# Fitting a nanobody to a DUF4258 protein

The target is a DUF4258 domain-containing protein from Thermofilum adornatum.

Target sequence: MIKKKLVFTKHAREAIVKRELDAESILNAILAPDELFWDRRSGCMVAIKKDDLALIVVYEVTNEKFRVVTAFKSSKLVKLIRSKLSKGFWVKIQ

Starting nanobody: QVQLQESGGGLVQPGGSLRLSCAASGTTFRSGETGWYRQAPGKERELVASIASNGFLAYAESVEGRFTISRDNVKNTLYLQMNSLKPEDTAMYYCRDYYSNSWGQGTQVTVSS

A model of the two together, with the target as the first chain:
């Protein structure tokens, strides 16, 4: 059985180290998000996993991989989502 | 305490191959995420490849298809098979055990003609 693999762009790799993130947490957010959006400007998916700080993962999906473009944490998740929705940037998927 | 020891670095020509090893004591790699990072002179340390606790593999886009991460749980050793090496792969390579938040001392990989 072929599993999708997790692939990081250069920007995402730098962000992971700088922001003290780990690949396992990013994978969990992609596979089991609390909320999922599509960003109509970039065509990327936006997965959100809620915890003390929300983990936001911006990624692309192909048949063979999840390509992580960036990831970051936010303490102001509600404000972030409202801003992106009101501007028409994000479309809710789940 | 936790000790991670990298080996297998060296000088190779472009297109060559190297296999890095990381032996661990004081922790069990099977317990959590483990991986390889690298740092080139004047640059930030960056993720190269990792294995999640459930066995899921992750790779930097620039090495995907050329590098293969693996783990031998009997020997408690993490590996990185590096094929089709390029000059931009030149860096100090570090083994990391995320569970213990431990790093090795690094092994130098230099790709030059």
């Amino acid at each position: 059985m072929i599993k999708k693999k997790l692939v990081f762009t250069k920007h995402a790799r730098e962000a992971i180290v700088k922001r003290e993130l780990d690949a396992e947490s990013i994978l969990n957010a992609i596979l089991a998000p609390d909320e999922l959006f599509w960003d109509r400007r970039s065509g990327c998916m936006v997965a959100i996993k809620k915890d003390d700080l929300a983990l936001i993962v911006v990624y692309e999906v192909t048949n063979e991989k999840f390509r992580v473009v960036t990831a970051f944490k936010s303490s102001k998740l509600v404000k972030l989502i409202r801003s992106k929705l009101s501007k028409g940037f994000w479309v809710k998927i789940q | 305490q936790v000790q991670l020891q990298e080996s297998g670095g060296g000088l190779v020509q472009p297109g060559g191959s190297l296999r890095l090893s990381c032996a661990a004591s004081g922790t069990t790699f099977r317990s959590g995420e483990t991986g390889w990072y690298r740092q080139a002179p004047g640059k930030e340390r960056e993720l190269v490849a990792s294995i999640a606790s459930n066995g899921f593999l992750a790779y930097a886009e620039s090495v995907e298809g050329r590098f293969t991460i693996s783990r031998d749980n009997v020997k408690n050793t993490l590996y990185l098979q590096m094929n089709s090496l390029k000059p931009e792969d030149t860096a100090m390579y570090y083994c990391r055990d995320y569970y213990s938040n431990s790093w090795g001392q690094g092994t130098q990989v230099t790709v030059s003609s």

The target's site combines a strand running through K5, L6, V7 and F8 with helical residues including R13, A23, E24 and L27. Loop residue D22 and nearby E24 form an acidic patch. The nanobody's CDR2 pairs with the strand through backbone hydrogen bonds, while its framework supplies salt bridges.

Every structure and outcome here is a computed prediction, and binding has not been measured. Numbering is sequential along each chain, without an antibody scheme. Each step mutates the reference, the best design so far, which changes only when a variant beats it.

## CDR2 and the target's strand

What happens with S to G at position 50 and S to A at 53? Predicted affinity decreases, and no reliable pose emerges. Binder S50 only grazes the target's A23, but S53 hydrogen-bonds to the target's E24. Alanine lacks the hydroxyl, a plausible cost, although the mutations are not tested separately.

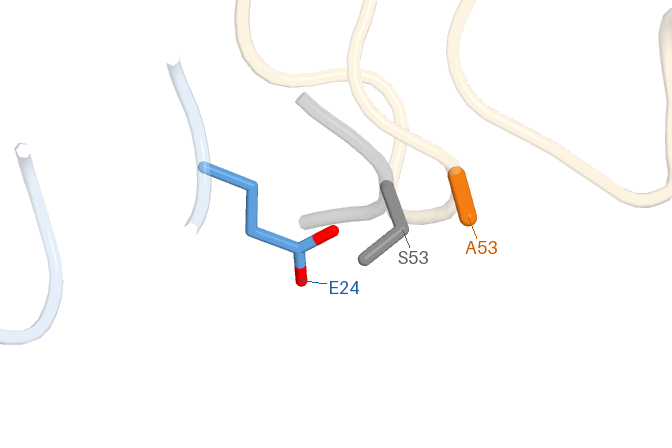
S to A at position 53 beside the target's E24, with the old side chain gray, the new one orange and target residues blue. Each close-up shows one of several predicted models, with close polar atoms joined by dashes; only those that persist from model to model count as bonds in the text.

How about S to F at 53, L to I at 57, A to F at 58 and Y to M at 59? The variant comes out behind in the prediction, with its placement uncertain. The hydroxyl at 53 is missing again, and a large ring may crowd the target's L6 and F8, where alanine fits.

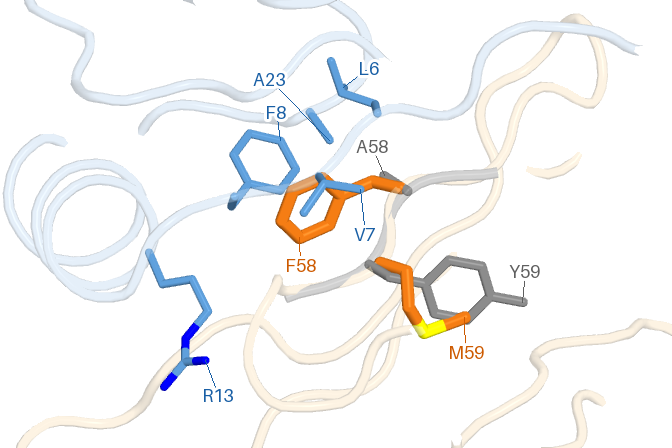
A to F at 58 and Y to M at 59, overlaid on the reference pose near target L6, V7 and F8.

What do A to G at 58 and Y to K at 98 do? Predicted affinity increases, and both join the reference. Glycine eases away from the target's L6 and F8. In CDR3, lysine takes over tyrosine's contact with the target's D22, bringing positive charge to an acidic patch. Either mutation could be responsible.

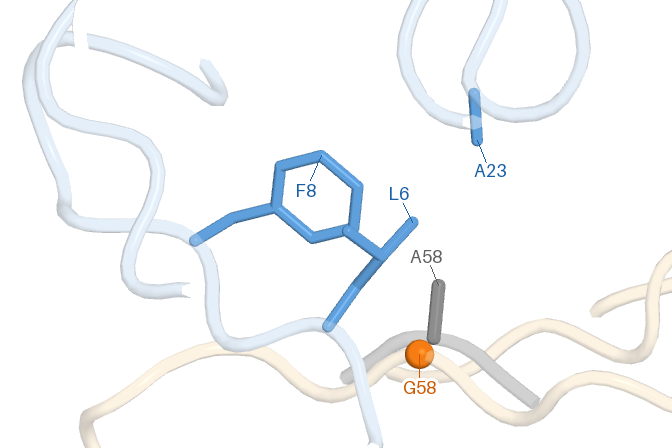
A to G at 58 with target L6, F8 and A23.

## Between strand and helix

What follows from A to F at 52 in CDR2? Predicted affinity increases sharply, making this the new reference. Alanine rests against the target's E24 alone, whereas the ring also reaches L6, F8, A23 and L27. It appears to fill a hydrophobic hollow between strand and helix, burying surface that a methyl group cannot reach.

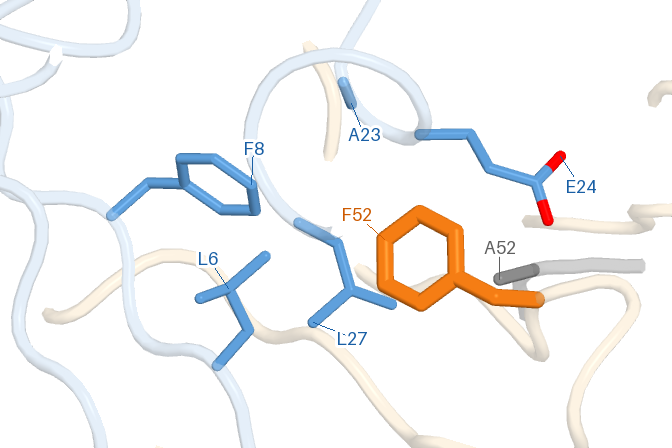
A to F at 52 among target L6, F8, A23, E24 and L27.

And G to L at 55 with K to I at 98? This pair falls far behind in the prediction and yields no dependable pose. By now binder K98 has a salt bridge to the target's D22, which isoleucine cannot form. Replacing G55, near the target's K3, may also strain the CDR2 turn.

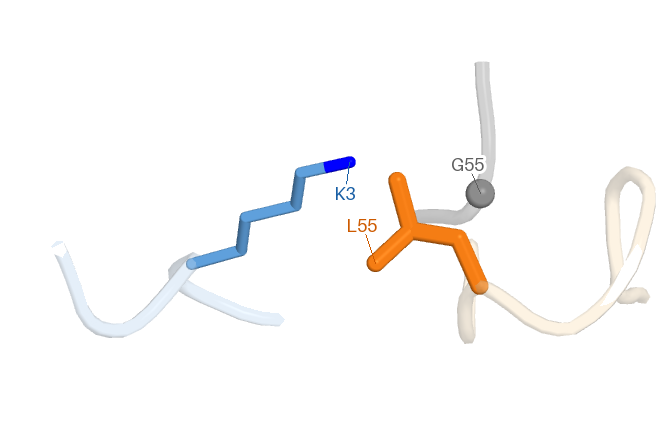
G to L at 55, overlaid on the reference pose near target K3.

What does F to L at 52 change? Predicted affinity holds about level, so F52 stays. Leucine keeps the target's L6, A23 and L27 but gives up F8 and E24. Binder N54 gains a backbone hydrogen bond to the target's K4, which may compensate.

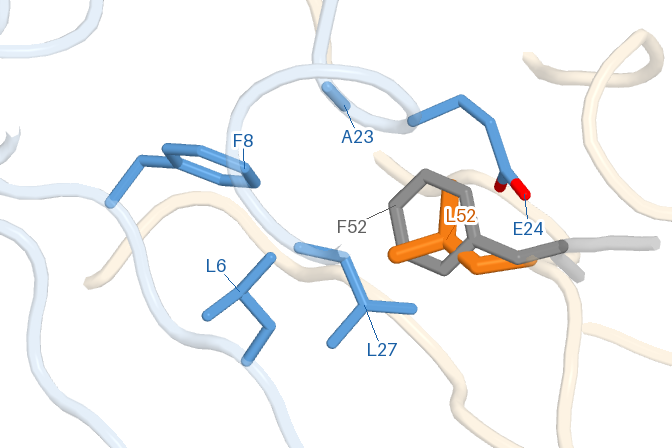
F to L at 52 with target L6, F8, A23, E24 and L27.

What if F to L at 52 comes with L to V at 57? Predicted affinity decreases steeply. V57 preserves the backbone pairing with the target's L6, but leucine at 52 now reaches neither L6 nor F8, and binder K98 loses its bridge to the target's D22. The smaller pair seems to seat the binder differently.

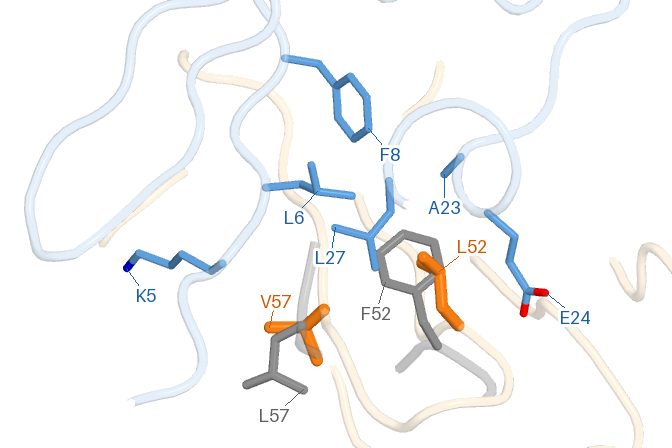
F to L at 52 and L to V at 57 near target K5, L6, F8 and L27.

## CDR1 and the edges of CDR2

How do T to D at 28, S to R at 31, T to S at 34 and F to I at 56 fare? They come out ahead in the prediction, and all are carried forward. The CDR1 positions make no lasting target contact before or after. At 56, isoleucine keeps the target's L27 while dropping K3, K4 and L31. The contacts do not explain the gain.

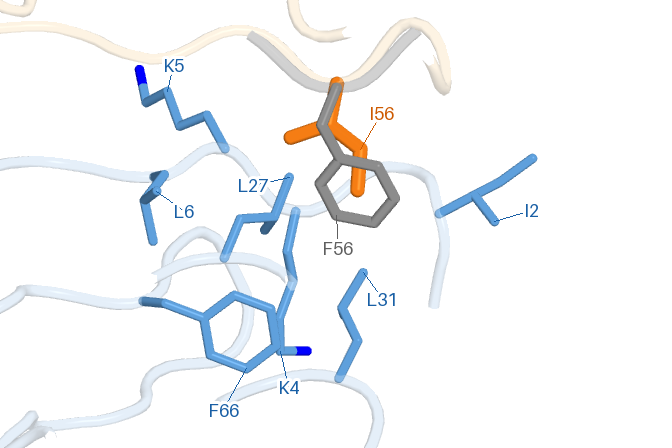
F to I at 56 near target K4, L27 and L31.

What about E to G at 33, L to G at 57, Y to N at 59 and K to S at 98? Predicted affinity decreases greatly, and the complex has no trustworthy pose. Serine cannot sustain the salt bridges that K98 now makes with the target's D22 and E24. Glycine at 57 and asparagine at 59 may also loosen the paired strand.

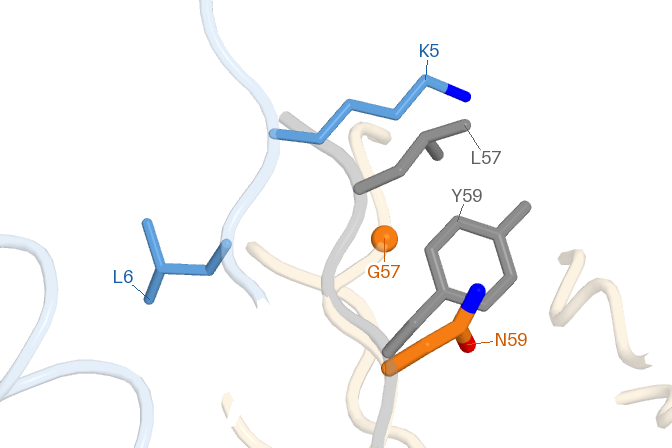
Y to N at 59 and L to G at 57 beside target K5 and L6.

Where do I to E at 56 and Y to Q at 59 lead? The prediction puts them behind. E56 gains a salt bridge to the target's K3, but Q59 loses tyrosine's packing against the target's K5. Binder L57 also stops pairing with the target's L6, and F52 leaves F8. A peripheral bridge apparently cannot offset these central losses.

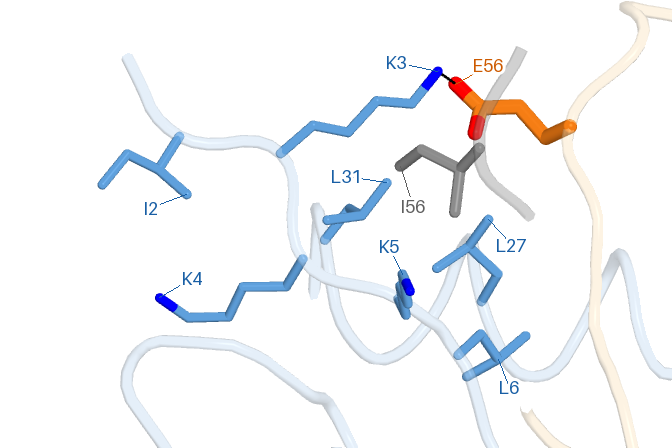
I to E at 56 near target K3 and L27.

Does L to F at 57 make a difference? Predicted affinity is essentially unchanged, and leucine remains. Both residues bond to the target's L6 through the backbone, so the side chain seems to contribute little directly.

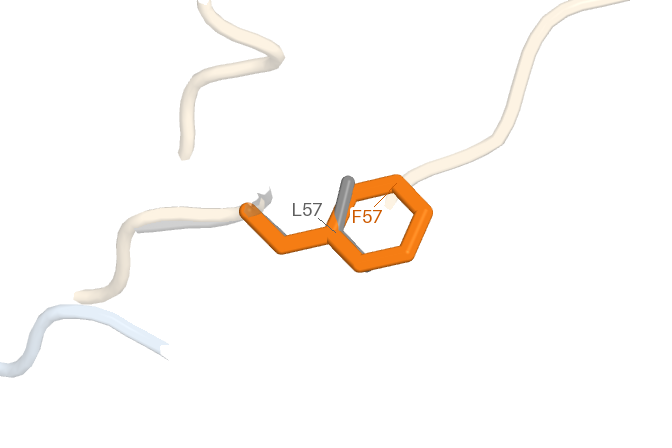
L to F at 57, with no target residue near enough to draw.

What comes of E to K at 33 in CDR1? Predicted affinity decreases. Glutamate lies against the target's E24, despite sharing its charge with both E24 and D22. Lysine merely brushes the target's A23 and E24 and forms no salt bridge. Lost packing may matter more than the relieved repulsion.

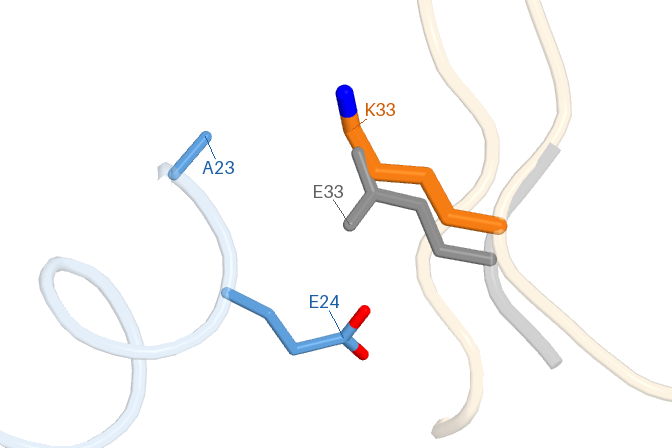
E to K at 33 beside target A23 and E24.

## Around positions 52 and 58

How does F to P at 52 do? It lands far behind in the prediction. Proline touches the target's A23, E24 and L27 but falls short of L6 and F8, and binder Y59 loses contact with the target's K5. The small ring probably leaves the strand side of the hollow empty, and it may distort the backbone.

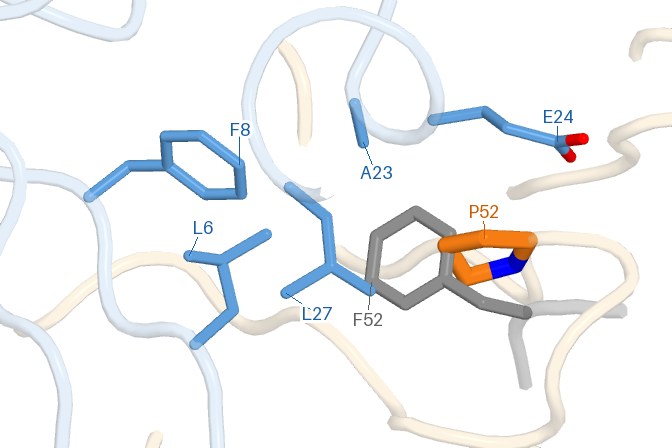
F to P at 52 with target L6, F8, A23, E24 and L27.

What results from F to L at 52, I to F at 56, G to A at 58 and K to Y at 98? Predicted affinity decreases markedly. F56 spreads over the target's K3, K4, K5, L27 and F66, and A58 meets L6. However, L52 misses the target's L6 and F8, and Y98 forfeits the salt bridges to D22 and E24. Those losses likely outweigh the added packing.

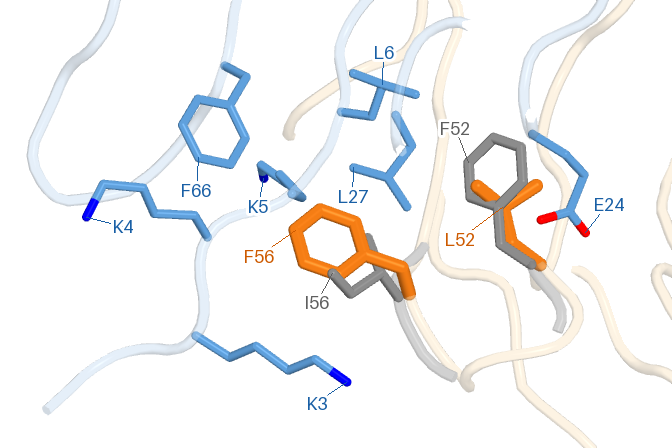
I to F at 56 and F to L at 52 near target K3, K4, L6, L27 and F66.

What happens when F to L at 52 joins L to F at 57? The combination comes out far behind in the prediction, although each alone is about neutral on the reference it is tried against. Position 52 loses the target's F8, and binder R38 approaches the like-charged target R13. Backbone pairing at 57 survives, and these shifts only partly explain such a drop.

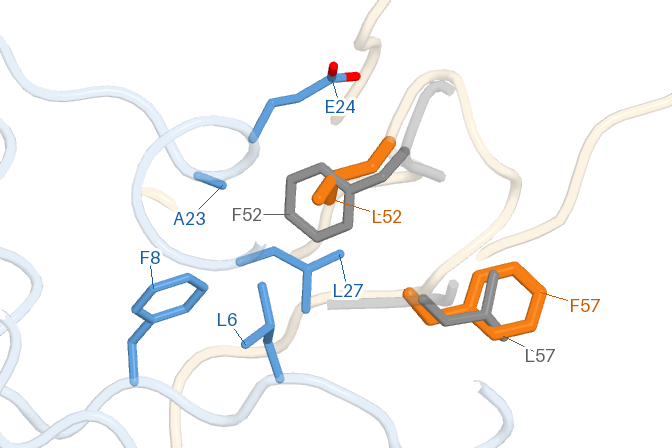
F to L at 52 and L to F at 57 near target L6, F8 and L27.

And L to I at 57 with G to A at 58? Predicted affinity decreases. I57 keeps the backbone bond to the target's L6. The methyl group at 58 presses against the target's L6 and F8 while binder F52 loses F8, suggesting that the two positions compete for space.

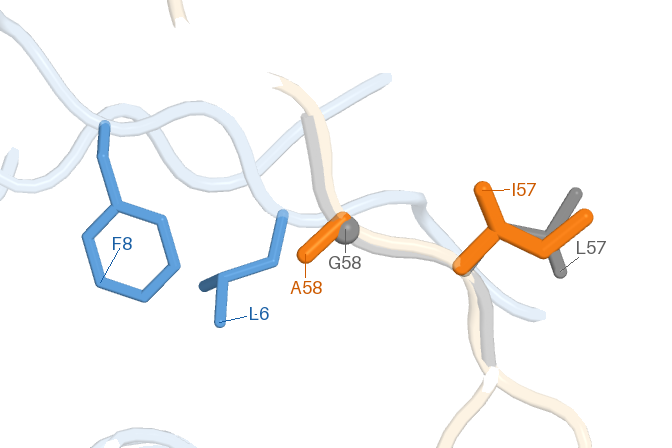
L to I at 57 and G to A at 58 beside target L6 and F8.

What is the effect of F to I at 52, N to T at 54, G to V at 58 and Y to F at 59? This variant comes out behind in the prediction. V58 contacts the target's L6 and F8, while I52 only skims the helix, perhaps displaced by valine. F59 preserves tyrosine's contacts and T54 gains a backbone bond to the target's K3, but binder S53 loses its backbone bond to E24.

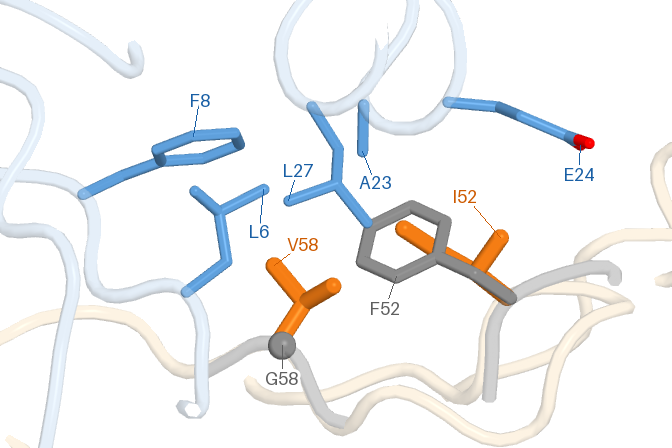
F to I at 52 and G to V at 58 with target L6, F8, A23, E24 and L27.

How about F to M at 52 with G to S at 58? There is a large decrease in predicted affinity. Serine sits against the target's L6 and F8, and methionine reaches only the helix side. Binder L57 loses its pairing with the target's L6. A hydroxyl probably suits this hydrophobic spot poorly, though methionine may share the blame.

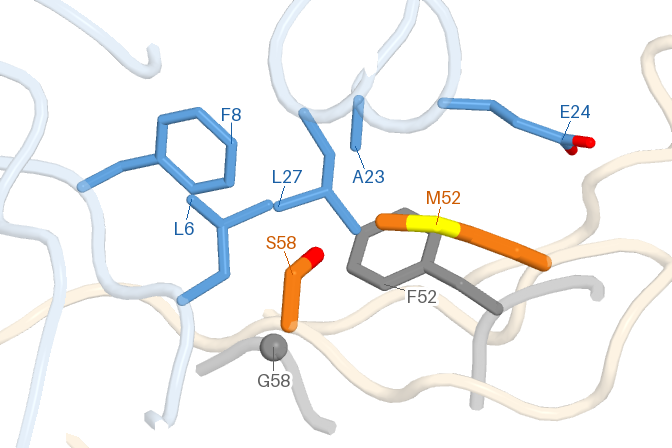
F to M at 52 and G to S at 58 with target L6, F8, A23, E24 and L27.

What do E to D at 33, N to V at 54, L to Q at 57 and G to D at 58 bring? The prediction places them far behind, without a credible pose. Aspartate at 58 would put a charge beside the target's hydrophobic L6, a likely penalty, but the mutations cannot be untangled.

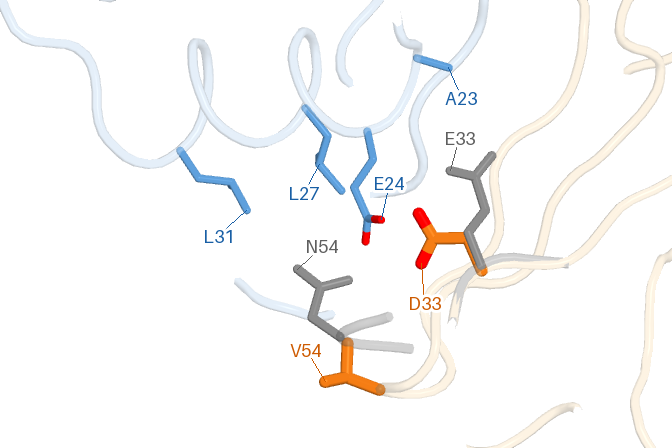
E to D at 33 and N to V at 54, overlaid on the reference pose near target A23, E24, L27 and L31.

## What this target wants

The best design carries D28, R31, S34, F52, I56, G58 and K98. It has a confidently modelled interface and comes out far ahead of the start in the prediction.

Final nanobody: QVQLQESGGGLVQPGGSLRLSCAASGTDFRRGESGWYRQAPGKERELVASIFSNGILGYAESVEGRFTISRDNVKNTLYLQMNSLKPEDTAMYYCRDKYSNSWGQGTQVTVSS

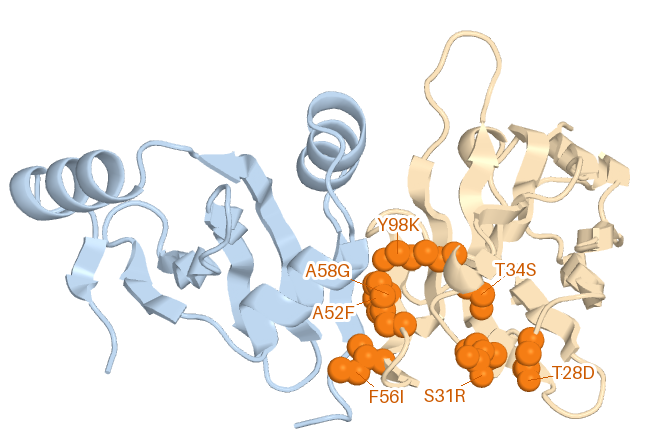
The final complex, with the target pale blue, the binder pale orange and side chains that differ from the start as orange spheres.

The predictions favor a large hydrophobic side chain at binder position 52, spanning the target's L6, F8, A23 and L27. Phenylalanine gives the clearest gain, while leucine matches it in only one setting. They also favor glycine at 58, a hydroxyl at 53 for the target's E24, and lysine at 98 for its acidic patch, although these preferences rest on combined mutations.

Binder positions 57 and 59 hold the backbone pairing, with Y59 lying against the target's K5, and I56 covers the target's L27. The framework's E46, E61 and E64, never varied, form salt bridges with the target's R13, R67, K5 and K65.

The predictions argue against proline at 52, bulk or charge at 58, lysine at 33, and trading central packing for contacts at the rim. They also warn against assuming that individually neutral mutations stay neutral together.